The target was the UPF0102 protein KC900_00375 from an Omnitrophica bacterium: MSSRSPVPGSGGVAEQLAAERLCQSGYVVREKNYRCPLGEIDIVAEDGDVLCFIEVKFRAGEQQGHPLEAITPAKRRTISLVALHYLQAYAVADDVTVRFDAVAVTLGEDSCEVQIVPGAFESSI

The starting design was a 94-residue minibinder: MFRDPRDPEFRRRRLLAQAESMIEEIGGADPEELDEETLKLLLQLLSSETFRENVKAYLREEFGMSDEDAERFLERFRERFREALAEKRRRRRR

Computed backbone of the complex, before any changes:
């Protein structure tokens, strides 16, 4: 039983902010940080009847809005594989609609913007 | 052994566990050791009504803490983080 407390990092806090914003927007968060040997998904949530696999993108500093927020093809493949693992692990019915969303957390000098991007990319799963 | 993610009670317990993890990190943090980005994000999180409600539920369930005491607990952290952020900004400007 280690007494060592983790020190919060900006990525983890940004993920919590994303989860809170999703809830405020009517999503029901099922799980954060779903992991399997193939990788991880930041947030799994429901938007009504749609099961959403959600990537959190965090940006800080005065330089904003650059294509760095794009989800790379390699990341899309990883998210898609982990999502498939999730569907099998929880025996999700074949007729459930699946979507891949993103949440952009942008931190400025005196502001913090959290934007939900439904359908941020398509996947063949 | 896995559980149905759609079970409302399972969902509530996971949200409480996530709030627990974050509040433990906040409680163990030395504000002087946190960078400016993390301090700004923490202040935003501590202002979130949804987050505050989840933390209050956690503190009530685990420690029998009243909502009033839980709010005072959270406000103490907000004050500490605000002070630390202001000090970092003052040093950065001068």

The site had a hydrophobic patch, formed by target V13, L17, F58 and L107, which lay against the binder's second helix. The binder's first helix ran along a partly charged strand, target V28 to K32. All structures and binding effects described here were computed, and would need confirming by experiment. Below, residues belong to the binder unless assigned to the target.

The first mutant combined L42→I and Q44→H, and the predicted consequence for complex formation was a gain. In helix 2, isoleucine kept leucine's contact with target V13, while histidine stayed on target C112 and exchanged target L17 for S111. Either substitution may have improved the fit, although K40 and S48 lost hydrogen bonds. This mutant became the incumbent, the basis for further mutations.

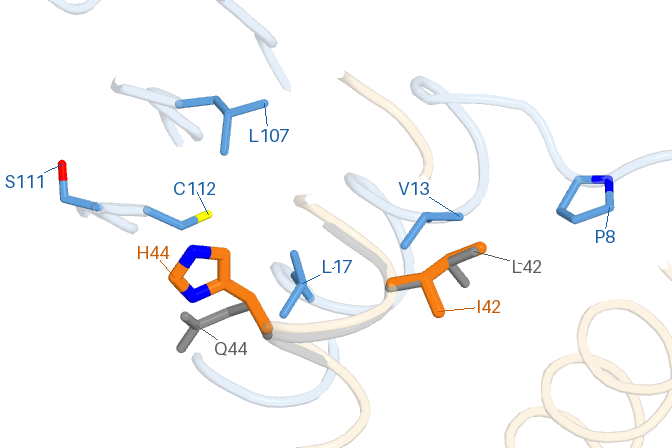
Q44→H and L42→I near target V13, L17, S111 and C112, with old side chains gray, new ones orange and target residues blue. Only one of the repeated predictions is pictured each time, with dashes for its possible hydrogen bonds; only those that persist from model to model count as bonds in the text.

The Q18→M, S21→D and E25→K mutant was predicted to bind more strongly. In helix 1, methionine retained glutamine's contact with target K32 and added target V29, plausibly a better partner for a nonpolar chain. Position 21 made no lasting contact either way, and position 25 kept target P8 but left target P6. All three mutations were carried forward, their separate contributions unknown.

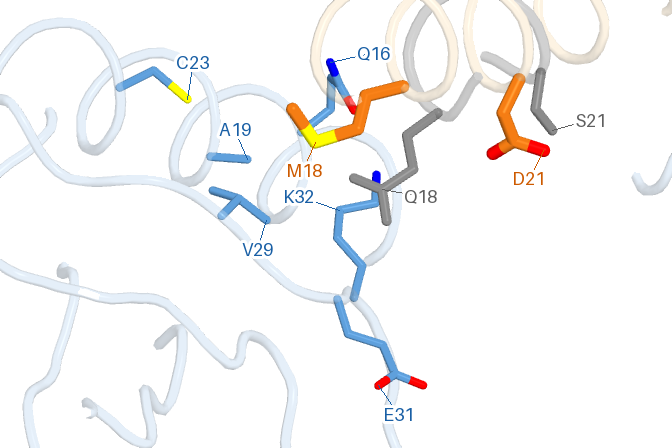
Q18→M and S21→D, shown with target V29, E31 and K32.

When R6→Y, F10→Y and L41→R were modeled, the complex was greatly destabilized, and the binder could not be placed reliably. R6 and F10 had made no persistent contacts, whereas L41 in helix 2 had nestled among target S10, V13, L17, F58 and L107. Burying a charge there was the likeliest cause.

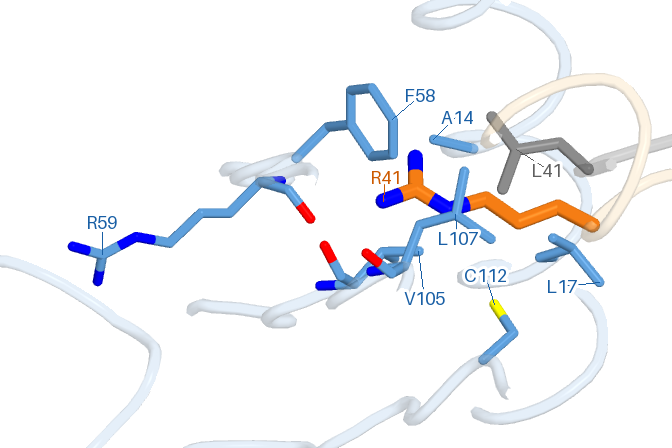
L41→R, overlaid on the incumbent's pose, with target L17, F58 and L107.

The P5→S mutant was expected to bind more avidly than the incumbent. Proline, in the N-terminal loop, had no steady partner by this stage; serine, which unlike proline can donate hydrogen bonds, formed one with target E46. Nearby, F2 gained contact with target Y90 and D4 a salt bridge to target R30, suggesting that the whole loop settled better. This mutant became the incumbent.

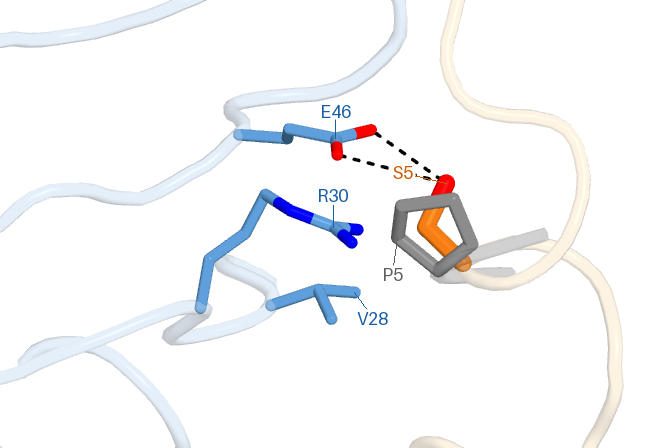
P5→S beside target V28, R30 and E46.

The prediction for M18→D with F51→L was a large loss. Aspartate gave up target V29 and only grazed target K32, despite their opposite charges. In helix 3, leucine lost phenylalanine's packing and backbone hydrogen bond with target E20. Reduced nonpolar surface at either position could have been responsible.

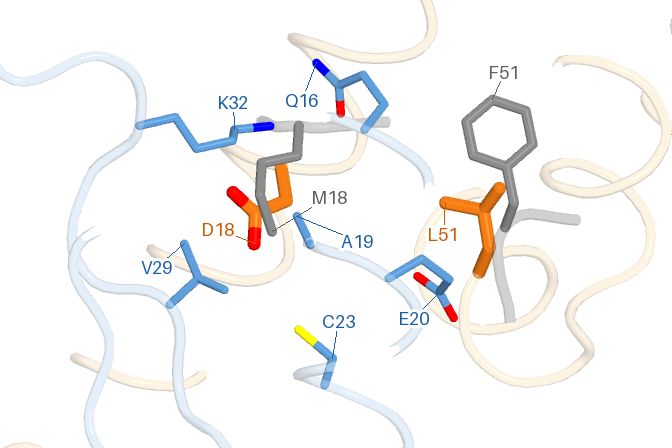
M18→D and F51→L with target E20, V29 and K32.

For E24→P with A29→L, the computed effect on complex formation was a large loss. Leucine gave loop position 29 new contacts with target V7 and P8, while position 24 remained off the interface. Proline may have distorted helix 1, or leucine may have displaced the neighboring helix 2, where T38 lost its hydrogen bond to the backbone of target S10.

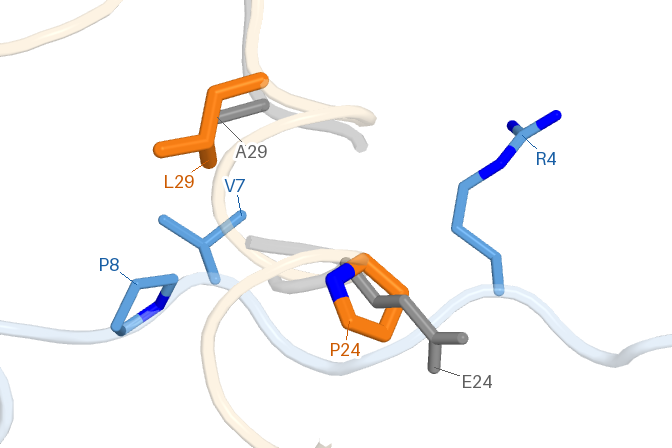
A29→L and E24→P, shown with target R4, V7 and P8.

All told, the K40→R mutant was predicted to bind much as the incumbent did. Both long, positive side chains lay against target L107. Arginine added a hydrogen bond to the backbone of target G108, perhaps offset by L41 losing touch with target L17. Lysine was retained.

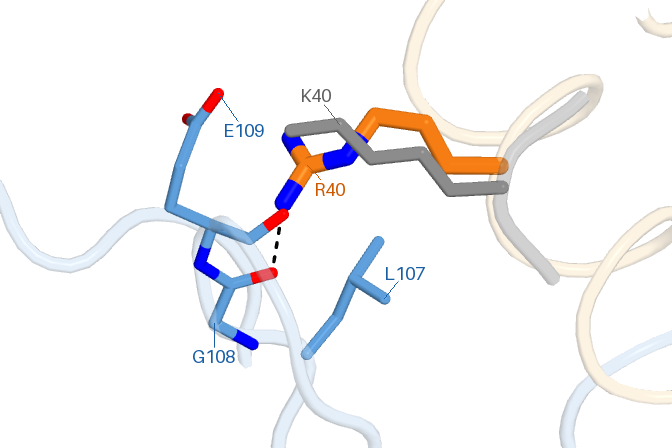
K40→R beside target L107, G108 and E109.

When M1→L and K40→R were modeled together, the complex's stability was essentially unaffected. The terminal residue kept target V96 and traded target D49 for target E46 and L51. Arginine bonded to the backbone of target G108 and E109, but E37 and L41 each lost some packing. Neither mutation was kept.

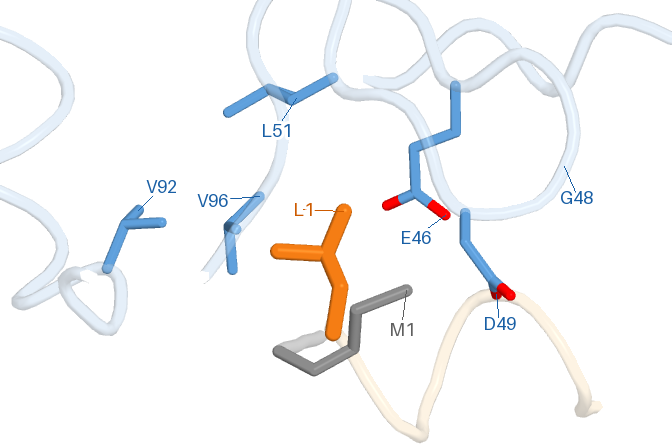
M1→L among target E46, D49, L51 and V96.

The H44→W mutant was expected to bind about as well as the incumbent. The larger ring touched target S111 as well as C112, while E37 left target L107 and L41 left target L17. Extra bulk seemed merely to redistribute packing along helix 2, and histidine stayed.

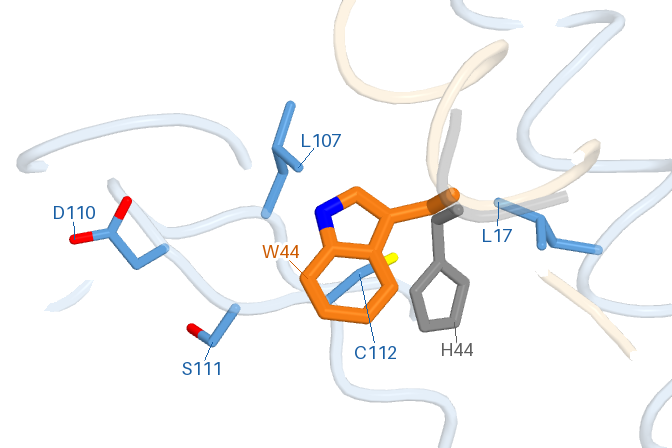
H44→W near target L17, S111 and C112.

The prediction for F2→A with L41→F was a large loss, with no dependable binding geometry. F2 had rested against target R30, L51, Y86, Y90 and V92, a surface too broad for alanine to cover. Phenylalanine at 41 may also have crowded the hydrophobic patch; the two effects could not be separated.

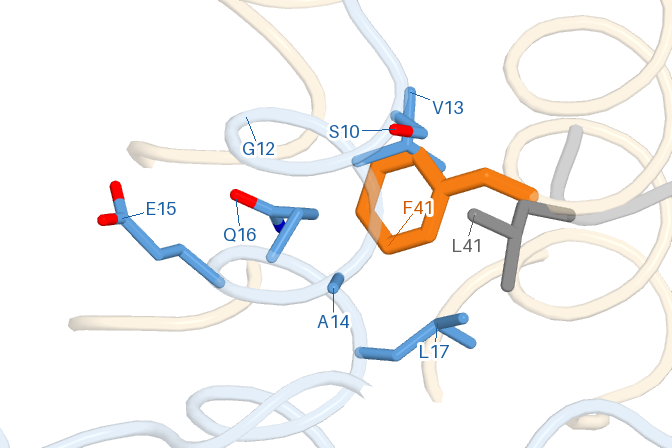
L41→F, overlaid on the incumbent's pose, with target S10, V13 and L17.

For F10→A with S48→T, the computed effect on binding was negligible. Alanine removed helix 1 packing on target V28 and R30, and F2 left target Y86 and Y90. Loop residue S48 had only brushed target Q24, whereas threonine lay against target E20, to which T50 now hydrogen-bonded. Gains may have balanced losses, and the incumbent stood.

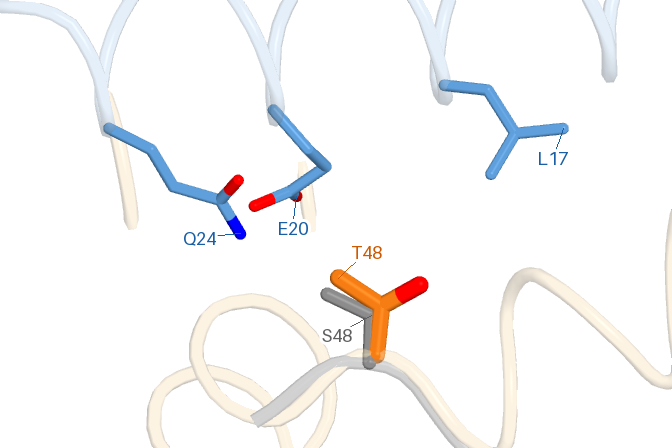
S48→T near target L17, E20 and Q24.

Overall, the D4→N and E37→D mutant was predicted to bind about equally well. The loop's salt bridge to target R30 became a hydrogen bond, and the shorter acid in helix 2 kept target L107 but lost target A60. Both conservative mutations appeared tolerable, though neither was adopted.

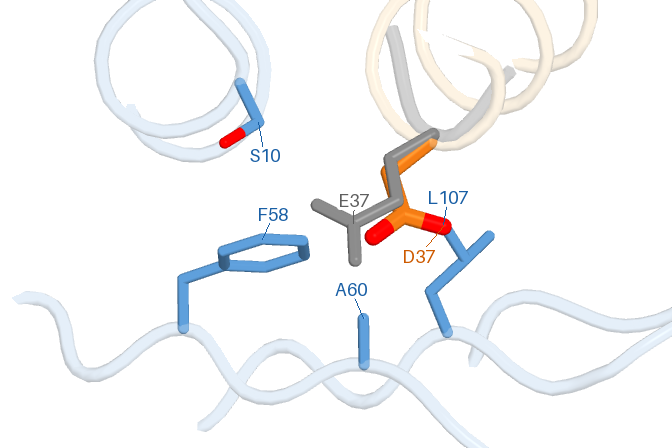
E37→D beside target F58, A60 and L107.

When R14→I and E24→W were modeled, the complex was severely destabilized and had no trustworthy arrangement. From helix 1, R14 had hydrogen-bonded to the backbone of target R30, which an isoleucine side chain cannot do. E24 had no regular partner, but the tryptophan could not be cleared of blame, especially as the earlier mutant that replaced E24 also fared badly.

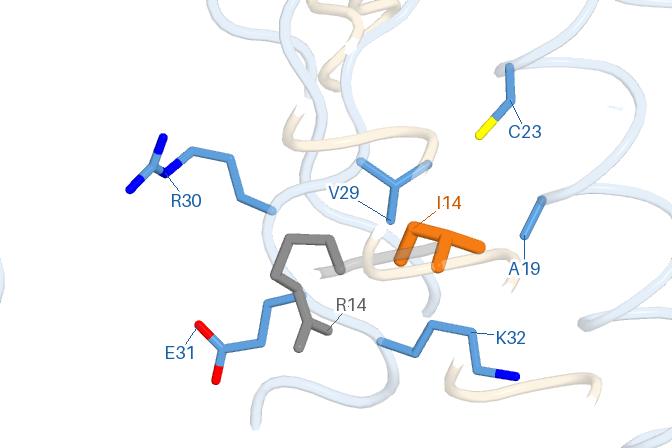
R14→I, overlaid on the incumbent's pose, with target V29, R30 and E31.

The L41→Y mutant was expected to bind far less avidly than the incumbent. Leucine had fitted among target S10, V13, L17, F58 and L107; with tyrosine, no convincing placement emerged. This single mutation isolated position 41, and suggested that the patch could not accommodate a bulky ring bearing a hydroxyl.

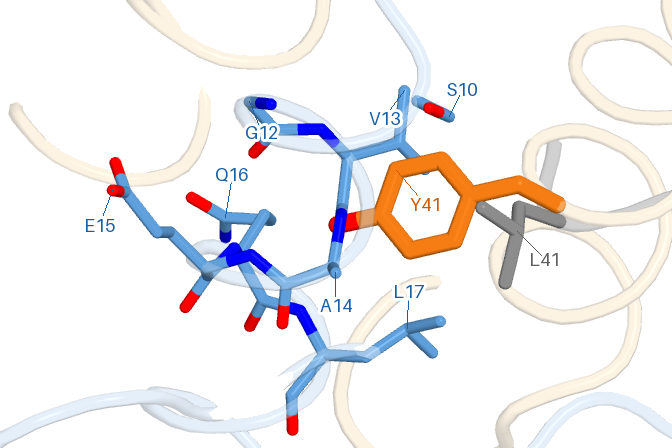
L41→Y, overlaid on the incumbent's pose, with target S10, V13 and L17.

The prediction for R14→K with H44→Y was no appreciable change. Lysine preserved the hydrogen bond to the backbone of target R30, consistent with a need for a long donor. Tyrosine extended histidine's packing from target C112 to target L107 and S111, and bonded to the backbone of target D110 and S111. The contacts did not explain why no gain followed, and the incumbent remained.

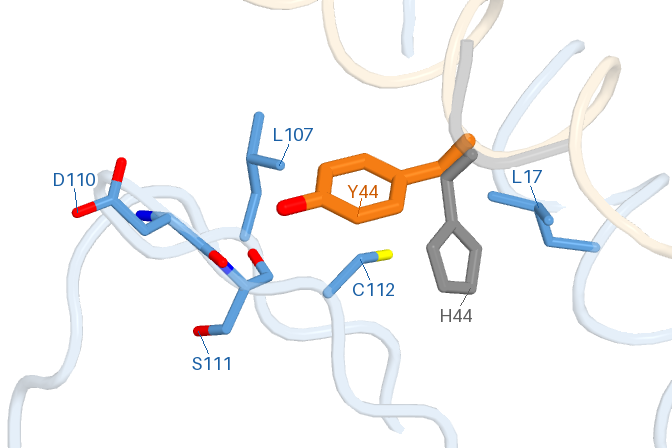
H44→Y with target L107, D110, S111 and C112.

For S5→N with L41→K, the computed consequence was a large loss, and the binder's position became uncertain. Asparagine might have disturbed serine's hydrogen bond to target E46. More probably, given the other mutants at position 41, charged lysine could not replace leucine in the hydrophobic patch.

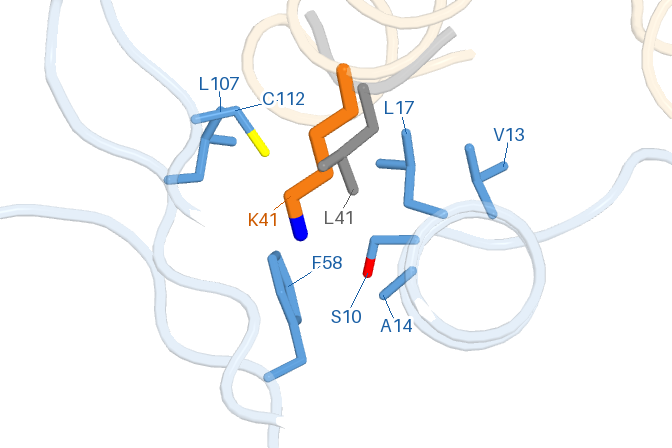
L41→K, overlaid on the incumbent's pose, with target V13, L17, F58 and L107.

The best design, predicted to bind far better than the start, carried P5→S, Q18→M, S21→D, E25→K, L42→I and Q44→H: MFRDSRDPEFRRRRLLAMAEDMIEKIGGADPEELDEETLKLILHLLSSETFRENVKAYLREEFGMSDEDAERFLERFRERFREALAEKRRRRRR

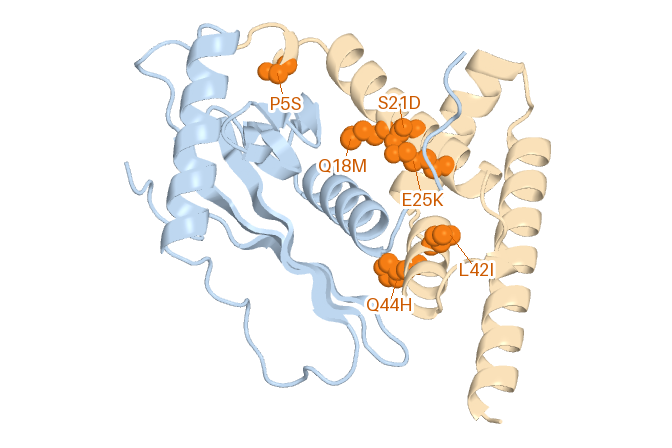
The final complex, with the target pale blue, the binder pale orange and side chains that differ from the start as orange spheres.

Above all, the predictions favored leucine at binder position 41 on the target's hydrophobic patch, with aliphatic I42 and L45 alongside. They also favored serine at 5, bonding to target E46. Less directly, combined mutations pointed to aromatic rings at 2 and 51, a long hydrogen-bond donor at 14, and a flexible nonpolar chain at 18 against target V29. Position 40 accepted either lysine or arginine, and 44 accepted several rings, without predicted benefit from added contacts. The predictions disfavored charged or aromatic residues at 41 and, less certainly, aspartate at 18 and proline within helix 1.